Researcher: The target is a putative DNA-binding protein of the MmcQ/YjbR family, from Micromonosporaceae.
Target sequence: MSAEPLVQLRRICLALPETSEVDGSAEAGFRVRDKIFAMRHRVAERDSVWFKAEHGERLVHAAPGQYFNPPYVDRHGWIGAWLDVEQDWDELAALLVAAHQMTAPELTEPVIGPG
Starting antibody, heavy then light variable domain, each chain numbered sequentially: VH: QVQLVQSGAEVKKPGSSVKVSCKASGGTFRSNAIGWVRQAPGQGLEWVGSVFRRLGTANYARKFQGRVTITADKSSNIAYMELTSLRFEDTAVYYCARRGNLPGSSPGSPGLHFSNVWGQGTTVTVSS VL: QSALTQPPSASGSPGQSVTISCTGTYNDKGFLDYVSWYQQHAGKVPKLMIFEVSKRPSGVPDRFSGSKSGNTASLTVSGLQAEDEADYYCSSFIISRMTLVFGGGTKLTVL

A model of the two together, with the target as the first chain:
């Protein structure tokens, strides 16, 4: 139940370059080169993950049962995703990959395709 | 029960573009649940790209990056794949398919496979 | 080169078991955790036979089974039947790129 979403978060986040997990009460989450790109929070007894999202406000508006504006965030552009609901994990994985890229853009492989 | 119906066959010249449509009927359309796969004559399956976020962001196989655009029109329940600067080797059947979300999937799994809901295929022939 | 390598062909007689391998060359942690297998008869659309390494969708007979060990995933078809003659593709996902890859395919012949 609550452990299964955490297993999936780890599979996604720890597959990313130079990513480590910090498991502490105040700073639990995932870091790339010691910069946090995803925070795990328990809010009102509900598990969530917070991350920076380009156009996050539109996502919160489009899917308010899945995403929310987290309280007391010092970091502009962060949203939360509930982990105790039926989630679109493909979408959430893409958002977490993007948060990692925004946090450490120097690790992003250049997009160089044919044509 | 969702069905995917694709646009008809196309004959194109090298250097031109093709835009294949994929209309969902008989169910709820989710643009971020559609991916595109092609198969050249006598060859294997090759992933072209998928939309993973409901806000229209797509990811593409490296070989198509810069030549392919995948979009969707949520109001009409149609997904599109456009391939530009066509070459002879782009001759193939192009499929749209729903990505999996099947009974028995692990909770929290990315579900990054295709289901048994596939379009009928669109043959694109690149010929001078 | 594909990140997944399959033998180009496999064969067996009715009633036997055949195993098709899918070897990964990509280094992401858990690359093969999302392996799926597709069956494709000539002229038909592909059909999902196995997902998440070993899970069968409803309607797929239990004589189709999947496994992985090390950097190789396997599809085993037991009790081989004539209708099992088809092309078989493995597929998995590269999380760091949010991309999906297919193996090159294996033509299974029932002798």
């Amino acid at each position: 139940m609550s452990a299964e979403p955490l297993v999936q978060l780890r599979r996604i986040c720890l597959a990313l370059p130079e990513t480590s997990e910090v498991d502490g009460s105040a700073e639990a989450g995932f870091r790339v080169r010691d910069k946090i790109f995803a925070m795990r929070h328990r809010v009102a007894e509900r598990d969530s993950v917070w991350f920076k999202a380009e156009h996050g406000e539109r996502l919160v508006h489009a899917a308010p049962g899945q995403y929310f504006n987290p309280p007391y965030v010092d970091r502009h552009g962060w949203i939360g995703a509930w982990l105790d609901v039926e989630q679109d994990w493909d979408e959430l994985a893409a958002l977490l990959v993007a948060a990692h890229q925004m946090t450490a853009p120097e690790l992003t492989e250049p997009v160089i395709g044919p044509g | 029960q969702v069905q995917l119906v694709q646009s008809g066959a196309e004959v194109k010249k090298p250097g031109s573009s093709v835009k294949v449509s994929c209309k969902a009927s008989g169910g709820t359309f989710r643009s971020n649940a559609i991916g595109w796969v092609r198969q050249a004559p006598g060859q294997g399956l090759e992933w072209v790209g998928s939309v993973f976020r409901r806000l229209g962001t797509a990811n593409y196989a490296r070989k198509f990056q810069g030549r392919v655009t995948i979009t969707a029109d949520k109001s009409s329940n149609i997904a599109y794949m456009e391939l530009t600067s066509l070459r002879f080797e782009d001759t193939a059947v192009y499929y749209c398919a729903r990505r999996g979300n099947l009974p028995g999937s692990s909770p929290g799994s990315p579900g990054l496979h295709f289901s048994n809901v596939w379009g009928q295929g669109t043959t694109v022939t690149v010929s001078s | 080169q594909s990140a997944l390598t399959q033998p180009p062909s496999a064969s067996g007689s009715p009633g036997q078991s055949v195993t098709i391998s899918c070897t990964g060359t990509y280094n992401d942690k858990g690359f093969l955790d999302y392996v799926s297998w597709y069956q494709q008869h000539a002229g038909k659309v592909p059909k999902l036979m196995i997902f998440e390494v070993s899970k069968r969708p409803s309607g797929v007979p239990d004589r189709f089974s999947g496994s992985k060990s090390g950097n190789t995933a396997s599809l085993t078809v037991s009790g081989l039947q004539a209708e099992d003659e088809a092309d078989y593709y493995c597929s998995s996902f590269i999380i760091s790129r949010m991309t999906l890859v297919f193996g090159g395919g294996t033509k299974l012949t029932v002798l």

Modeller: Every structure here is modelled, and every verdict on binding comes from computed interface scores, not from laboratory measurements.

Researcher: Take the first candidate, heavy N101F + light I95V + light R97Y, with all three swaps in the third CDR loops. Is it predicted to bind the target more strongly?

Modeller: No, it is predicted to bind far more weakly, so the parent sequence stays as it was. In the parent, light Ile95 packs against target Ile12 and Ala15, light Arg97 just grazes target Glu109, and heavy Asn101 has no steady contact. The candidate gives no trustworthy placement on the target, so its new contacts can't be read. One plausible factor is that R97Y gives up a positive charge near an acidic residue, but three swaps arrive together and none can be singled out.

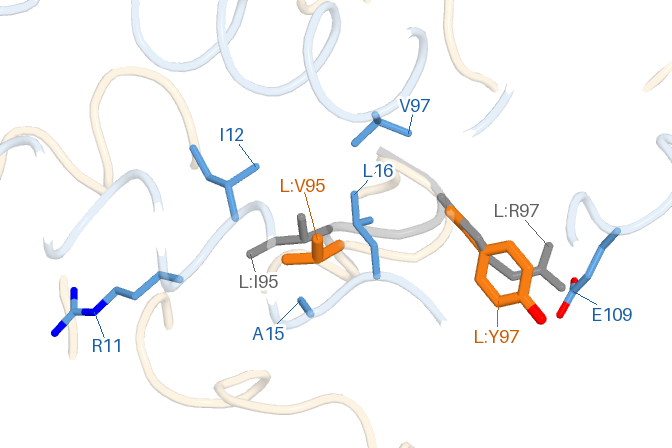
Close-up of light I95V and R97Y laid onto the earlier pose, with the old side chains gray, the new ones orange, and target Arg11, Ile12, Ala15, Leu16, Val97 and Glu109 blue. Dashes in these pictures mark polar contacts in a single prediction; the description keeps to bonds found in a majority of the models.

Researcher: Could heavy N101S + G108N + P110A, all in CDR-H3, boost the antibody's avidity for the target?

Modeller: No, the prediction is a large loss of binding, and the parent sequence is kept. Heavy Gly108 and Pro110 lie only at the edge of contact with target Gln8 and Trp89, Pro110 also coming near Asp90, while heavy Asn101 again touches nothing steadily. The model can't place this candidate with confidence either. Such light contacts don't explain so large a fall, and the swaps aren't separated.

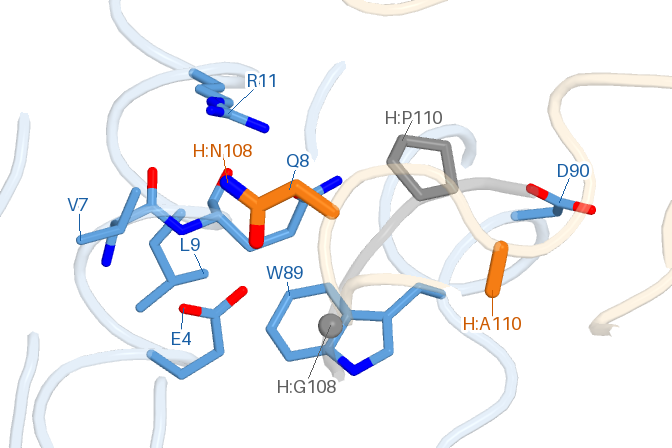
Close-up of heavy G108N and P110A laid onto the earlier pose, with target Glu4, Val7, Gln8, Leu9, Arg11, Trp89 and Asp90.

Researcher: Next is heavy P107A + heavy S109Y + light I95T. Should this combination be avoided?

Modeller: Yes, predicted binding drops sharply, and the parent sequence is unchanged. Heavy Pro107, in CDR-H3, packs against target Glu4, and heavy Ser109 lightly touches Gln8 and Trp89. Light Ile95 sits on target Ile12 and Ala15. After the swaps, no dependable pose remains. Threonine would bring a polar hydroxyl to that nonpolar patch, which may contribute, but the blame can't be divided among the three.

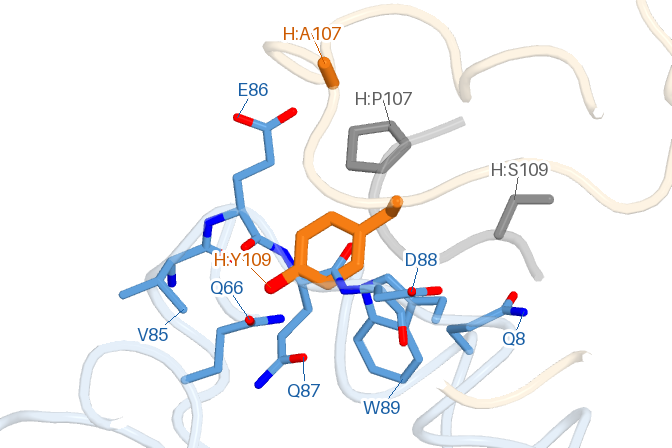
Close-up of heavy S109Y and P107A laid onto the earlier pose, with target Gln8, Gln66, Val85, Glu86, Gln87, Asp88 and Trp89.

Researcher: Now a single swap late in CDR-H3. Statement: heavy H113F would impair recognition of the target. True?

Modeller: Not true; recognition is predicted to improve, and H113F is carried forward in the parent sequence. Histidine has no steady target contact here, and neither does the phenylalanine that replaces it. The gain therefore can't be read from direct contacts. An effect on the loop itself is possible, but the contacts don't show one.

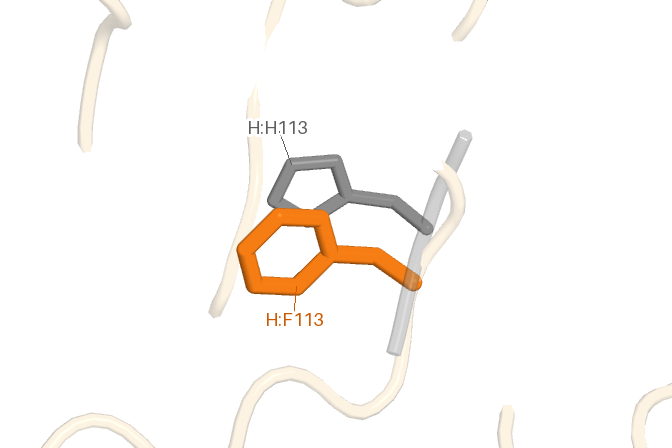
Close-up of heavy H113F, where no target residue is close enough to be drawn.

Researcher: Would light I95K, on its own, leave the antibody binding the target any differently from the parent sequence?

Modeller: Yes, much more weakly by prediction, so isoleucine stays. This candidate isolates the position: light Ile95 in CDR-L3 packs on target Ile12 and Ala15, and with lysine there the model loses its confident placement. The likely reason is that a charged side chain suits this nonpolar patch poorly.

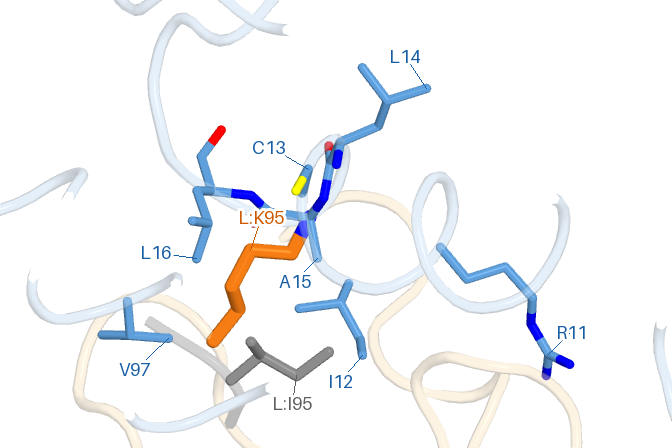
Close-up of light I95K laid onto the earlier pose, with target Arg11, Ile12, Cys13, Leu14, Ala15, Leu16 and Val97.

Researcher: Consider heavy I34V + P107R + G111A, one swap in CDR-H1 and two in CDR-H3. Is this candidate predicted to bind more strongly?

Modeller: Yes, it is predicted to bind more strongly, and all three swaps join the parent sequence. Yet the contacts hardly change. Heavy position 34 touches no target residue steadily before or after. Heavy Pro107 now only skims target Ala3, and Arg107 makes no steady contact in this model. Heavy Gly111 and its alanine replacement both lie loosely against target Asp90. Nothing here explains the gain or shows which swap brings it.

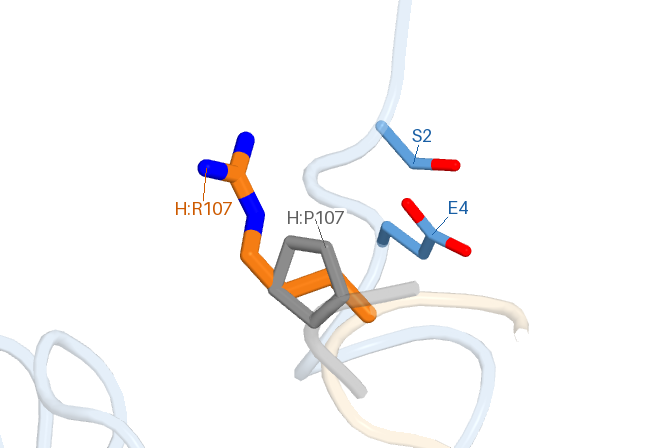
Close-up of heavy P107R, with target Ser2 and Glu4.

Researcher: Could heavy R54N + R99D + G108H boost avidity for the target?

Modeller: No, a large reduction in binding is predicted, and the parent sequence stands. Heavy Arg54 in CDR-H2 does several jobs: it packs on target Leu59 and Glu91, hydrogen-bonds to Gln66 and forms a salt bridge with Glu91. Heavy Arg99 in CDR-H3 pairs with target Asp90, while Gly108 has no steady contact. With the swaps in place, the pose is no longer reliable. Removing two positive charges from an acidic surface, and adding a negative one, probably hurts, although the group doesn't show how much each swap costs.

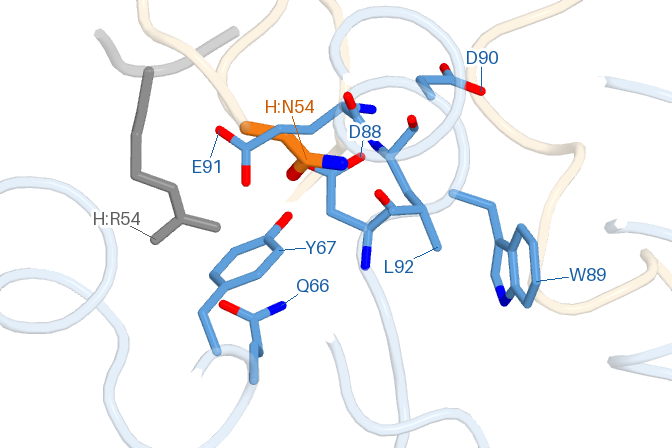
Close-up of heavy R54N laid onto the earlier pose, with target Gln66, Tyr67, Asp88, Trp89, Asp90, Glu91 and Leu92.

Researcher: Should light M98N, a lone swap in CDR-L3, be avoided?

Modeller: Yes, predicted binding falls steeply, and methionine is retained. Light Met98 packs on target Ala93, Ala94 and Val97, a nonpolar stretch of helix. Asparagine leaves the model without a clear placement. Since this is the only swap, the loss belongs to it, plausibly because a shorter, polar side chain is a poor substitute on a nonpolar surface.

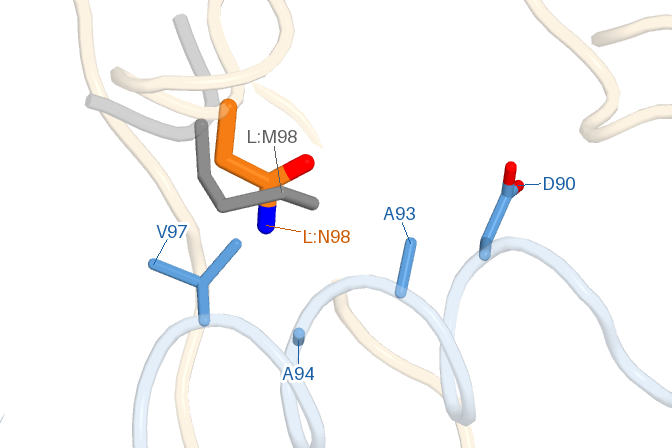
Close-up of light M98N, with target Asp90, Ala93, Ala94 and Val97.

Researcher: Back to the end of CDR-H3. Statement: heavy F114I would impair recognition of the target. True?

Modeller: Not true; the prediction is improved recognition, and F114I enters the parent sequence. Phenylalanine makes no steady contact with the target at this position, and isoleucine makes none either. As with H113F, the contacts leave the improvement unexplained.

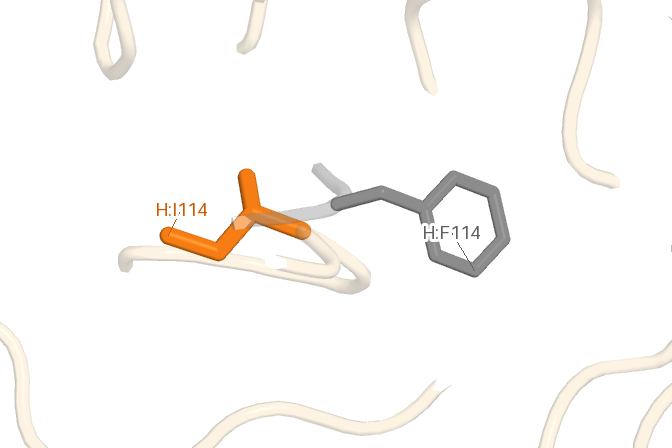
Close-up of heavy F114I, where no target residue is close enough to be drawn.

Researcher: Would heavy L55Y + heavy L112N + light S96V leave the antibody binding any differently from the parent sequence?

Modeller: Yes, far more weakly by prediction, so none of the three is kept. Heavy Leu55 in CDR-H2 packs on target Leu59, Glu91 and Leu95, and heavy Leu112 in CDR-H3 packs on Trp89. Light Ser96 only brushes Ala15, Leu16 and Pro17. The candidate has no pose worth trusting. Putting a polar asparagine where leucine meets tryptophan may be part of the trouble, but this group alone can't settle it.

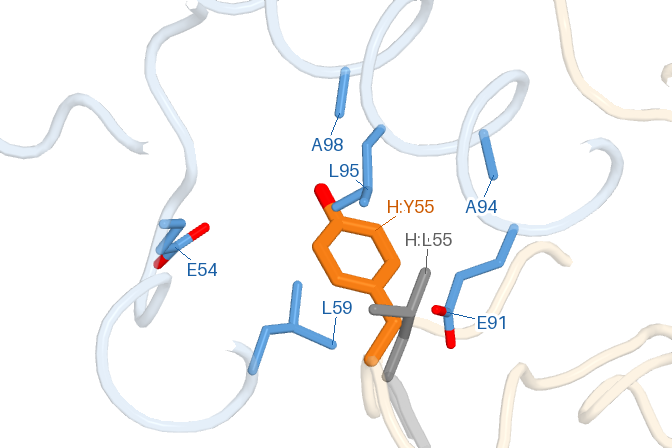
Close-up of heavy L55Y, with target Leu59, Glu54, Glu91, Ala94, Leu95 and Ala98.

Researcher: Then take heavy L55Y alone. Is it predicted to bind the target more strongly?

Modeller: No, it is predicted to bind more weakly, and Leu55 remains. This time the pose holds. Heavy Tyr55 still packs on target Leu59 and Leu95 but loses Glu91. Nearby, heavy Arg54 also stops packing on Glu91, and light Asp33 no longer packs on target Arg11. The bulkier, more polar tyrosine may simply fit less well than leucine. The heavier loss in the previous candidate suggests that L112N, S96V or both add harm, without saying which.

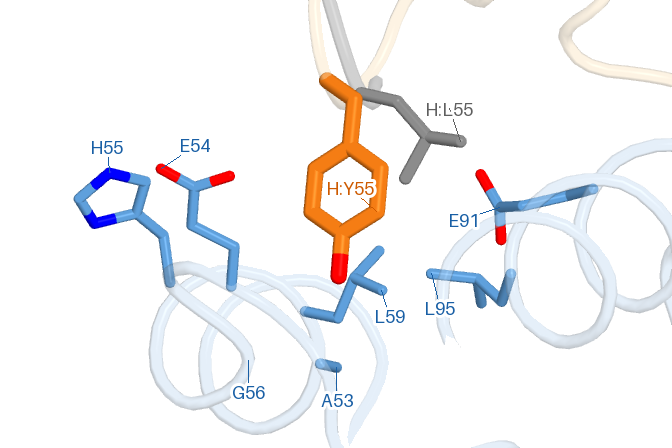
Close-up of heavy L55Y, with target Ala53, Glu54, His55, Gly56, Leu59, Glu91 and Leu95.

Researcher: Could heavy N32D + S109G + L112F, spanning CDR-H1 and CDR-H3, boost avidity?

Modeller: No, it is predicted to reduce binding, and the parent sequence is retained. Heavy Asn32 bonds to target Asp88 through both its backbone and its side chain. Asp32 keeps the backbone bond but sets a negative charge near target Asp88 and Glu91, and that repulsion is a likely cost. In CDR-H3, Phe112 trades Leu112's packing on Trp89 for packing on Ala93 and a backbone hydrogen bond to Asp90. Gly109 now grazes Gln8 and Trp89. Backbone bonds also appear from heavy Gly108 to Trp89 and from Ala111 to Asp90, while heavy Phe113 loses its backbone bond to and packing on Asp90, and Arg54 loses its packing on Glu91. The swaps' separate effects remain unknown.

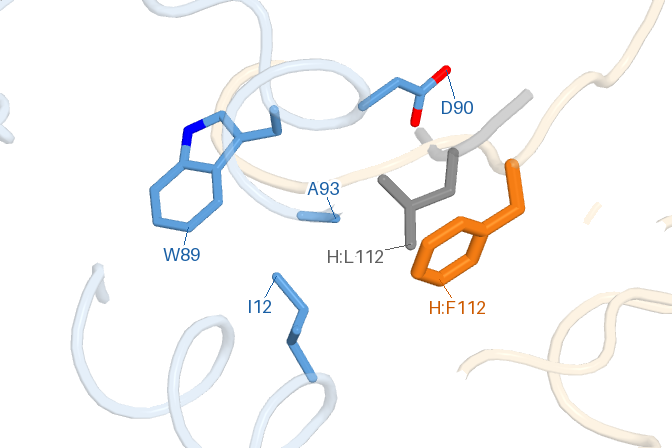
Close-up of heavy L112F, with target Ile12, Trp89, Asp90 and Ala93.

Researcher: Should heavy S31N + N32R + L55I be avoided?

Modeller: Yes, predicted binding drops, and all three parent residues stay. Heavy Ser31 hydrogen-bonds to and packs on target Asp90; Asn31 merely skims Asp88 and Glu91. Arg32 gains a salt bridge with Asp88 but gives up Asn32's hydrogen bonds there. Ile55 keeps all of Leu55's packing partners. Elsewhere, heavy Arg30 loses its salt bridge with target Glu86, and light Asp33 loses its salt bridge and packing with Arg11. One new charge pair seemingly doesn't repay those losses, though the contributions can't be separated.

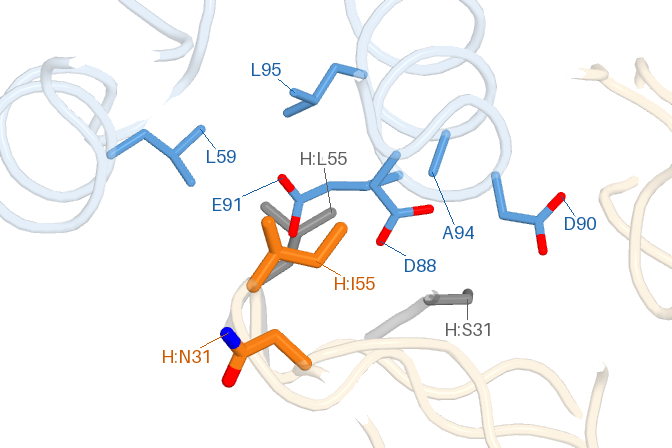
Close-up of heavy L55I and S31N, with target Leu59, Asp88, Asp90, Glu91, Ala94 and Leu95.

Researcher: Statement: heavy R107S + heavy G108N + light K29D would impair recognition of the target. True?

Modeller: Not true; recognition is predicted to stay about level, and the swaps are not carried forward. In the current parent sequence, the heavy Arg107 side chain hydrogen-bonds to the backbone of target Asp84 and packs on Val85 and Glu86. Ser107 keeps only the packing on Glu86. Against that, Asn108 packs on target Pro5, which Gly108 barely reaches, and heavy Leu112 adds packing on Ala93. Light Lys29 only grazes Ala15, and Asp29 has no steady contact. Gains and losses may roughly cancel.

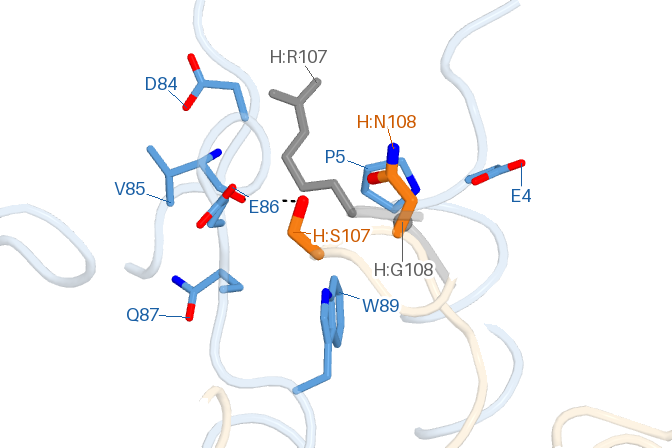
Close-up of heavy G108N and R107S, with target Glu4, Pro5, Asp84, Val85, Glu86, Gln87 and Trp89.

Researcher: Which sequence is the overall best?

Modeller: It is the parent sequence carrying heavy H113F, I34V, P107R, G111A and F114I, predicted to bind far more strongly than the starting antibody.
Final sequence: VH: QVQLVQSGAEVKKPGSSVKVSCKASGGTFRSNAVGWVRQAPGQGLEWVGSVFRRLGTANYARKFQGRVTITADKSSNIAYMELTSLRFEDTAVYYCARRGNLPGSSRGSPALFISNVWGQGTTVTVSS VL: QSALTQPPSASGSPGQSVTISCTGTYNDKGFLDYVSWYQQHAGKVPKLMIFEVSKRPSGVPDRFSGSKSGNTASLTVSGLQAEDEADYYCSSFIISRMTLVFGGGTKLTVL

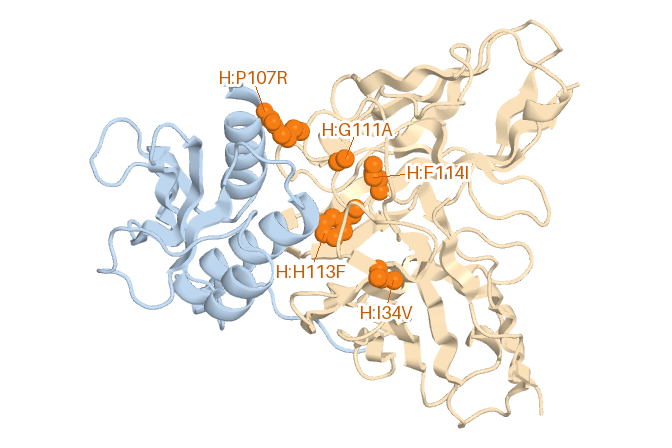
The whole final complex, with the target pale blue, the antibody pale orange, and the side chains that differ from the start shown as orange spheres.

Researcher: What, then, does this target want from a binder?

Modeller: The predictions favor nonpolar side chains over its nonpolar patches. Light Ile95 belongs on target Ile12 and Ala15: lysine alone is very costly there, and valine and threonine appear only in failed groups. Light Met98 suits the Ala94 and Val97 surface, where asparagine fails alone. Heavy Leu55 suits Leu59 and Leu95 better than tyrosine does; isoleucine keeps the contacts, but its own effect is unresolved.

Around the acidic stretch from Asp84 to Glu91, the predictions favor positive or hydrogen-bonding groups. Heavy Arg54 pairs with Glu91, Arg30 with Glu86, and Ser31 and Asn32 bond to Asp90 and Asp88. Avoid adding negative charge here, but don't assume that more positive charge helps: N32R comes in a weaker group. Heavy Arg107 reaches this stretch too, yet a group replacing it with serine holds level. On the light chain, Asp33 answers target Arg11, and Arg97 answers Glu109.

Heavy Leu112 is worth keeping against Trp89, though its replacements were never tested alone. Finally, phenylalanine at heavy 113 and isoleucine at heavy 114 are each favored singly, without a contact-based explanation, so a position that doesn't touch the target can still matter.